User: What surface of adenylate kinase does this 88-residue minibinder cover?

Target: MPLDIIVVGPPGAGKGTQARRIAADAGIPHIATGDMLRAEMAAATDLGRQIKPIYDRGDLVPDDFMVELIRRRLRLDDTASGFLLDGFPRTLEQAEALDRMLVEIGRSPAIVLEFQLSDGVAEERLLRRATEEGRVDDAADVVRHRLSLFRAETEKVIEHYRAKGILVGVHAGRSINEVFAEIQLALEQAASRSDSPEDGADRPRESREVSRAGRTEP

Starting binder: PTEDEQLRIDNEGRRQRLIRRAKRLRAAIAASPKLSPANRAELRARADAAIAFLESIKPDGNLPAISWRLFDAIDKLDELEVLKEERE

Computed backbone of the complex, before any changes:
Amino acid sequence: MPLDIIVVGPPGAGKGTQARRIAADAGIPHIATGDMLRAEMAAATDLGRQIKPIYDRGDLVPDDFMVELIRRRLRLDDTASGFLLDGFPRTLEQAEALDRMLVEIGRSPAIVLEFQLSDGVAEERLLRRATEEGRVDDAADVVRHRLSLFRAETEKVIEHYRAKGILVGVHAGRSINEVFAEIQLALEQAASRSDSPEDGADRPRESREVSRAGRTEP
Amino acid sequence: PTEDEQLRIDNEGRRQRLIRRAKRLRAAIAASPKLSPANRAELRARADAAIAFLESIKPDGNLPAISWRLFDAIDKLDELEVLKEERE
Repeated sequence: MPLDIIVVGPPGAGKGTQARRIAADAGIPHIATGDMLRAEMAAATDLGRQIKPIYDRGDLVPDDFMVELIRRRLRLDDTASGFLLDGFPRTLEQAEALDRMLVEIGRSPAIVLEFQLSDGVAEERLLRRATEEGRVDDAADVVRHRLSLFRAETEKVIEHYRAKGILVGVHAGRSINEVFAEIQLALEQAASRSDSPEDGADRPRESREVSRAGRTEP
Repeated sequence: PTEDEQLRIDNEGRRQRLIRRAKRLRAAIAASPKLSPANRAELRARADAAIAFLESIKPDGNLPAISWRLFDAIDKLDELEVLKEERE
């Protein structure tokens, strides 16, 4: 079974660092949707040319364009063993659109990693960066407002995946290595559930080797 | 100023601070004696890309889009700092 991973979390949670490490360790691509979007526009594909005027005027790219970008990315051979999706979905509508597309191509997320960081720790990390830049009096209210906007927008996404039984919280306030170890344990548990065959529950680990015999490393 | 106007002012201030942060990080990458030439080149390219991304954000654009793009930039710069430390 492919190891298809979605990561969600607030700014300052270290999500990008963990995503890079997990993807490298698992041998799967890290799909950072913002980077993928910009690459599509730079390559001036048909889809990139449709997106560029929307993006350039500073608008949100419509969900259908983002889902189609992801669909095209998942046709590449390096995603055969799985992928790590970062930066999408950010709303319930996006999550539902992503789910529909994944079903159409015979895939589903093995796990959604929720990077849990208390608002106080997230605020401190963001304010520490502002202080190092010489902006001690930068409005803590503005930082807190942005964190509350993030949480208000993502709460429904989190509940959507929790209701599907694939959401796993990780404590992002720990050190980078502690968080990485926590994620690896969560992924091992998710892979064990996904590798259980319908008619041979006693073979999940050896079936994993057989089922992975044809995967291609990027 | 209205709430939207104040948010635009705050976002523009944050965008400019992030650009300065990215430029300081680029300079630190260039000056590090501990980075191999290959690592220095890769990390410099990442810093350049972050600066270009931040410079591309339209201050009169959609307010949620600006906020999400600023959040993305924060994560990219945090990751770049970790990468620099790891490769040193």

Advisor: It covers an arginine-rich surface made of several helices and loops, including the glycine-rich loop near the target's N-terminus. The binder meets it mainly with helix 3, assisted by helix 1. All structures and effects here come from computational prediction, with nothing measured in a lab. Each round is compared with the parent, the best design so far.

User: What does R69K do?

Advisor: Computed binding goes down sharply. In the parent, Arg69 on binder helix 3 lies against target Tyr55 and Gly58 and hydrogen-bonds to the backbone of target Asp59. With lysine, the binder cannot be placed reliably. The charge is the same, so arginine's reach and hydrogen-bonding geometry probably matter. Arg69 stays.

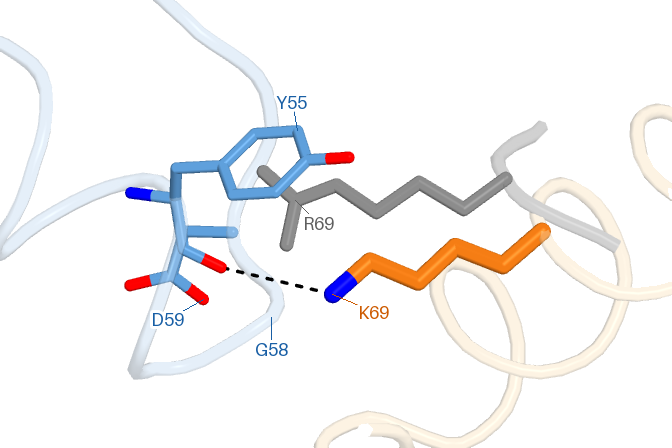
R69K near target Tyr55, Gly58 and Asp59, with the old side chain gray, the new one orange and target residues blue. Here and below, any dashes link polar atoms that lie close in one sampled model; the discussion ignores those that don't recur across predictions.

User: What about N11Y on helix 1?

Advisor: It is predicted to strengthen binding. Binder Asn11 has no consistent partner, whereas tyrosine grazes target Arg146 and Leu149. Other contacts shift too: binder Arg14 gains a salt bridge to target Glu133, while binder Arg24 and Glu81 lose theirs. The benefit may come from the larger ring, these rearrangements or both. N11Y joins the parent.

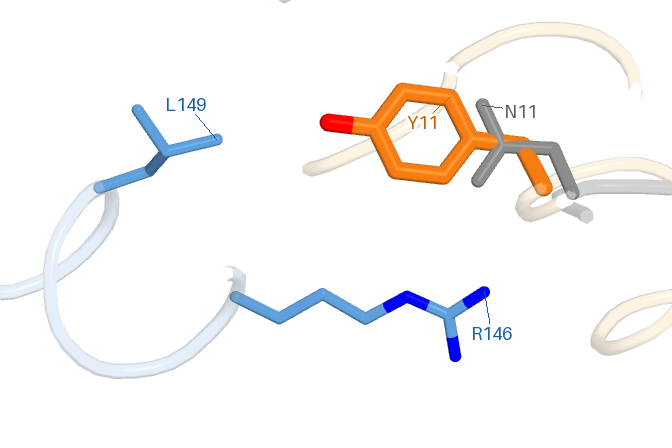
N11Y beside target Arg146 and Leu149.

User: And Y11Q at the same position?

Advisor: Predicted affinity is much lower. Glutamine still brushes target Arg146 but misses Leu149, and the bridge from binder Arg14 to target Glu133 disappears. With both amides faring worse than tyrosine, this spot seems to prefer a ring. Tyr11 stays.

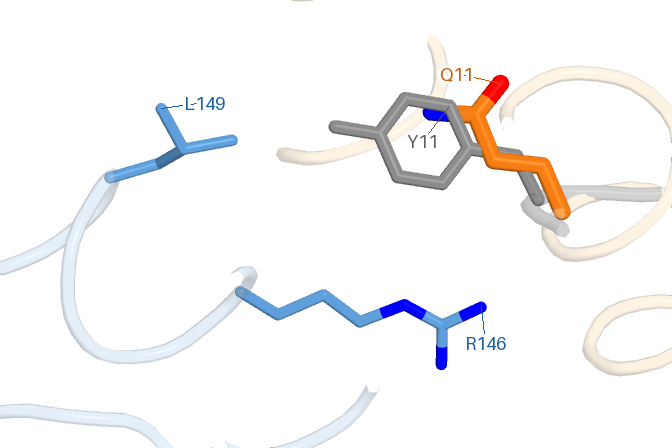
Y11Q with target Arg146 and Leu149.

User: How does A65Y fare?

Advisor: It is expected to hurt a great deal. Either side chain on helix 3 rests against target Leu60. Elsewhere, binder Arg14 loses its bridge to target Glu133 and binder Arg17 leaves target Arg135, though binder Asp78 meets target Arg129. A bulky ring in an alanine-sized space may push the binder out of position. Ala65 stays.

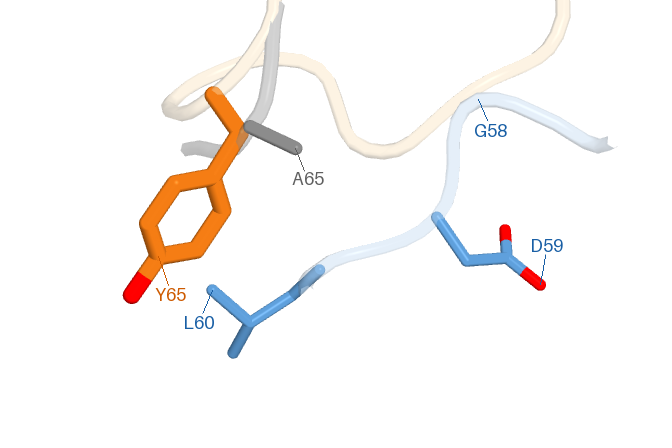
A65Y by target Gly58, Asp59 and Leu60.

User: What happens with E79R?

Advisor: Computed binding drops steeply. Glu79 on binder helix 3 forms a salt bridge with target Arg20, and the variant has no dependable bound arrangement. The likely cause is a long positive side chain facing an already positive patch. The parent keeps Glu79.

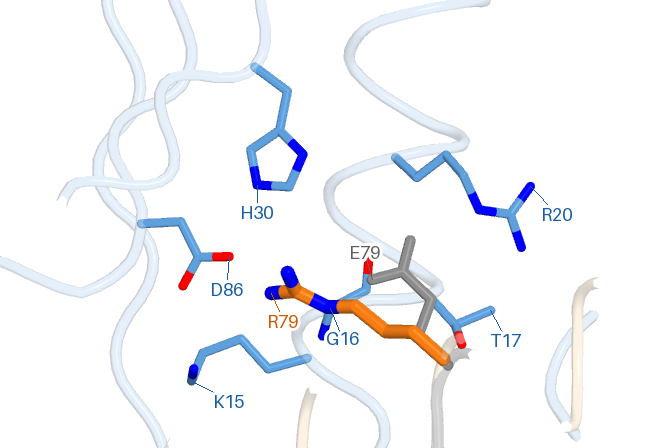
E79R laid onto the parent's pose, among target Lys15, Gly16, Thr17, Arg20, His30 and Asp86.

User: And P64K?

Advisor: Predicted affinity is higher. Pro64, early in binder helix 3, only skims target Leu60. Lysine lies against that leucine and reaches target Glu153 to form a salt bridge. Its hydrocarbon stem and charged tip appear to suit this pairing of a nonpolar residue with an acid. P64K is carried forward.

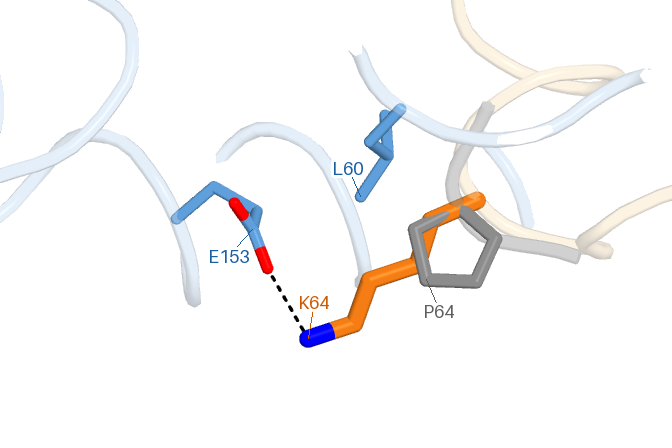
P64K with target Leu60 and Glu153.

User: What does the pair F53L/F71D do?

Advisor: Computed binding goes up. On binder helix 2, leucine keeps phenylalanine's contact with target Arg38. On helix 3, binder Phe71 touches target Pro11, Arg146 and Phe150; aspartate keeps Pro11 and forms a salt bridge with Arg146. Binder Trp68 also gains contacts with target Leu60 and Thr91 and a backbone hydrogen bond with target Arg90, so the helix may be better seated. Neither edit can be credited alone, and both enter the parent.

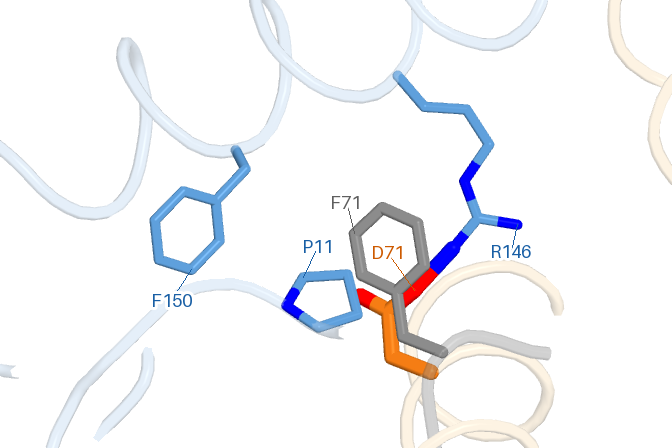
F71D among target Pro11, Arg146 and Phe150.

User: How about R21M/K58L?

Advisor: Predicted affinity is about the same. Methionine on helix 1 keeps the contact with target Arg129 without the like-charge pairing, while binder loop residue 58 moves from target Gly58 to Arg57. Binder Arg20 gains a salt bridge to target Glu133. These changes bring no clear net gain, and neither edit is kept.

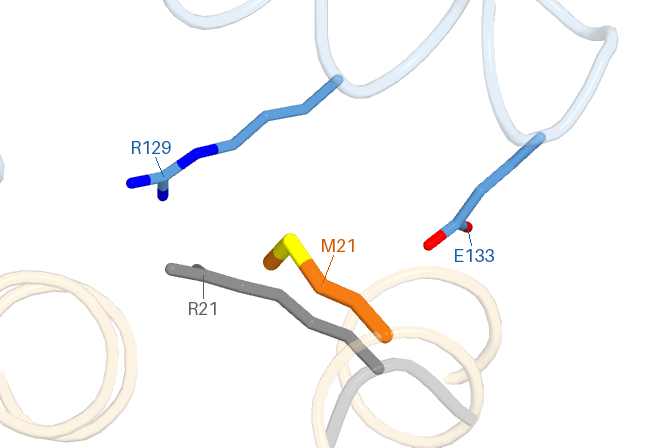
R21M near target Arg129 and Glu133.

User: And K58S/E79S?

Advisor: Computed binding holds roughly steady. Binder Ser58 only brushes target Arg57 and Gly58. Binder Ser79 gives up the bridge to target Arg20, lightly touching it and target Gly16 and Thr17, while binder Val82 settles against that threonine. Unless the other changes compensate, the bridge is dispensable, which suggests that E79R suffers from repulsion or bulk. The parent stands.

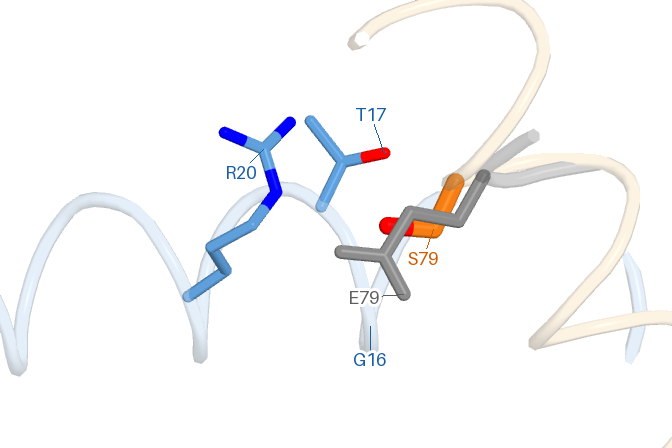
E79S beside target Gly16, Thr17 and Arg20.

User: What does R20Q do on the binder?

Advisor: It is expected neither to help nor to hurt. Binder Arg20 on helix 1 sits near target Arg135, and glutamine has no lasting target contact. Any repulsion between those arginines apparently costs little. The edit is left out.

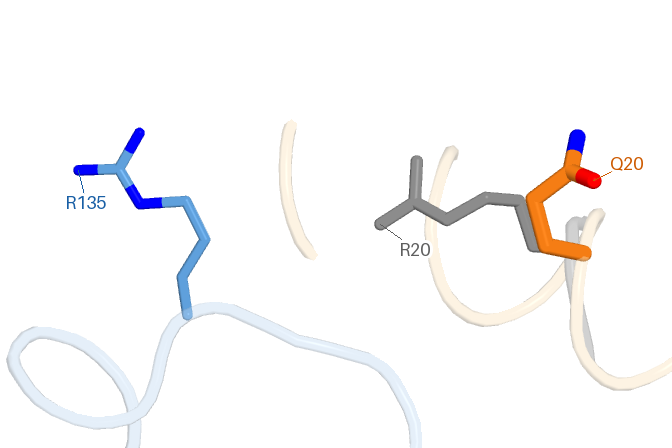
R20Q near target Arg135.

User: What about N62F, in the loop before helix 3?

Advisor: Predicted affinity barely moves. Phenylalanine loses asparagine's contact with target Leu60 but preserves the hydrogen bond to target Gly58. That bond joins two backbones, which may explain why such a different side chain is tolerated. Asn62 stays.

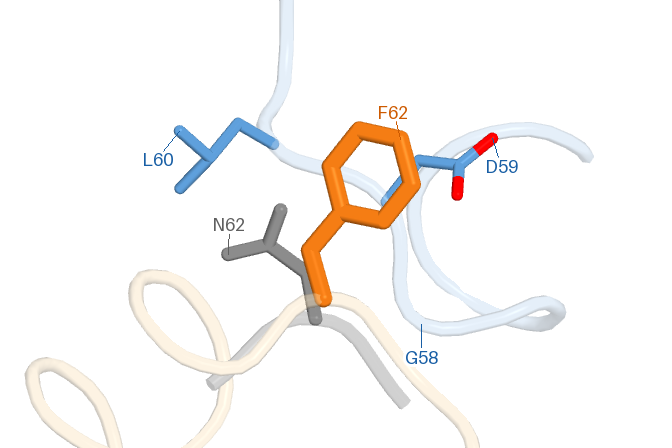
N62F alongside target Gly58, Asp59 and Leu60.

User: How does the round with R14L go?

Advisor: Computed binding is essentially unchanged. Leucine on helix 1 replaces a positive charge near target Arg146 with a nonpolar contact, and binder Ser67 gains hydrogen bonding to that arginine. Binder Lys64, however, fits less closely against target Glu153. Gains and losses may cancel, and Arg14 remains.

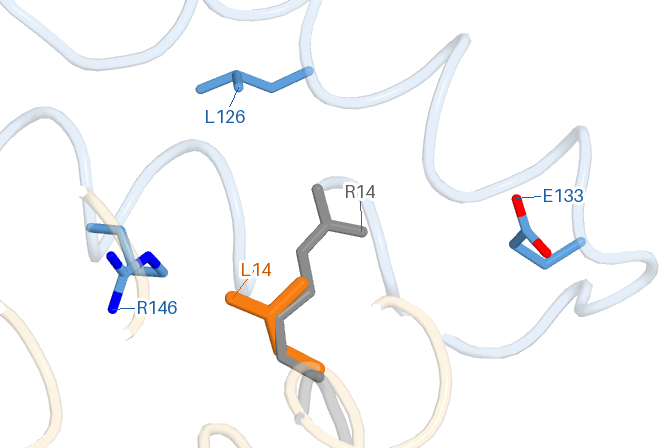
R14L with target Leu126, Glu133 and Arg146.

User: And Y11F/D71N?

Advisor: The pair is predicted to leave binding much as it is. Binder Phe11 lacks tyrosine's steady contact with target Arg146, and binder Asn71 keeps target Pro11 but loses the salt bridge. Neither the hydroxyl nor that charge seems essential, and direct contacts do not explain why a ring at binder position 11 is favored. Neither edit is adopted.

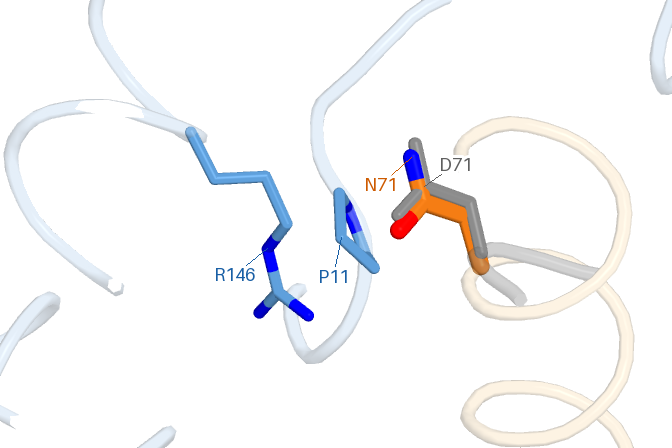
D71N by target Pro11 and Arg146.

User: What happens with L7F?

Advisor: Predicted affinity stays level. Leu7 on binder helix 1 leans on target His145, and phenylalanine reaches target Leu149 as well. The added contact brings no evident benefit, so Leu7 stays.

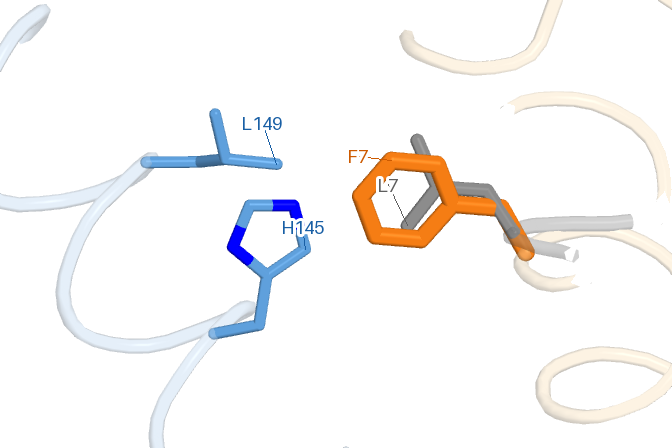
L7F beside target His145 and Leu149.

User: How about L83M?

Advisor: Computed binding shows little change. Near the end of helix 3, either side chain lies against target Arg20, as is plausible for two nonpolar residues of similar size. The parent keeps leucine.

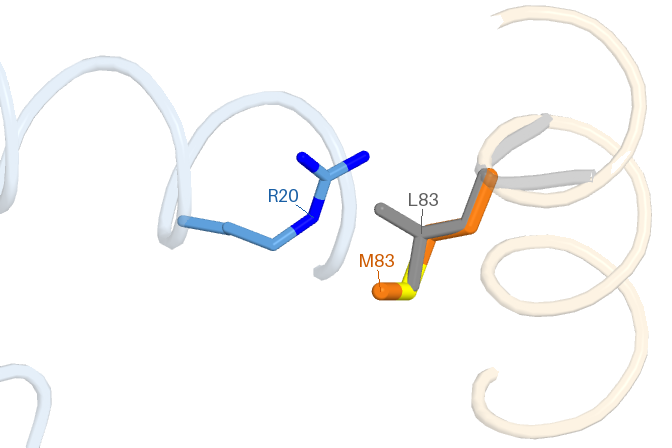
L83M next to target Arg20.

User: And R21Q?

Advisor: It is expected to make no real difference. Glutamine on helix 1 retains the contact with target Arg129 and removes the positive charge beside it. As in the round with methionine, relieving that pairing seems to matter little. Binder Arg21 stays.

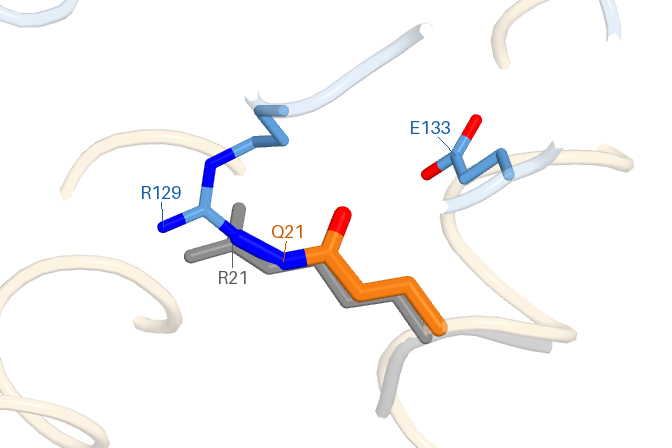
R21Q with target Arg129 and Glu133.

User: Which design comes out best overall?

Advisor: The one carrying N11Y/F53L/P64K/F71D, whose predicted affinity is much higher than the start's and whose interface is modelled with confidence.

Its sequence: PTEDEQLRIDYEGRRQRLIRRAKRLRAAIAASPKLSPANRAELRARADAAIALLESIKPDGNLKAISWRLDDAIDKLDELEVLKEERE

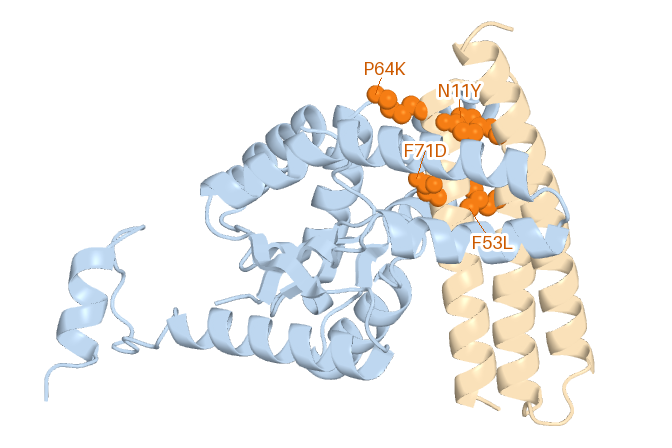
The whole final complex, with the target pale blue, the binder pale orange and side chains that differ from the start as orange spheres.

User: So what does this target want from a binder?

Advisor: The predictions favor a helix 3 that presents acids to the target's basic surface. Binder Asp71, Asp72, Asp75 and Asp78 pair with target Arg146, Arg90, Lys15 and Arg129 respectively, and binder Glu79 and Glu86 with target Arg20. Not every bridge appears necessary, since small neutral polar residues at 71 and 79 are tolerated in paired edits.

Positive side chains suit places with a specific partner: binder Arg69 at the backbone of target Tyr55 and Asp59, binder Lys64 at target Glu153, and binder Lys76 at target Asp35. The predictions also favor a small residue at binder position 65 and an aromatic one at 11. Binder Trp68 nestles among target Leu60, Arg90, Thr91 and Glu153, though it is untested, like Lys76 and most of the acids.

On the binder, they disfavor lysine at 69, a bulky ring at 65, arginine at 79 and an amide at 11. Removing single arginines from helix 1, or making the swaps tried at 7, 58, 62 and 83, leaves computed binding about the same.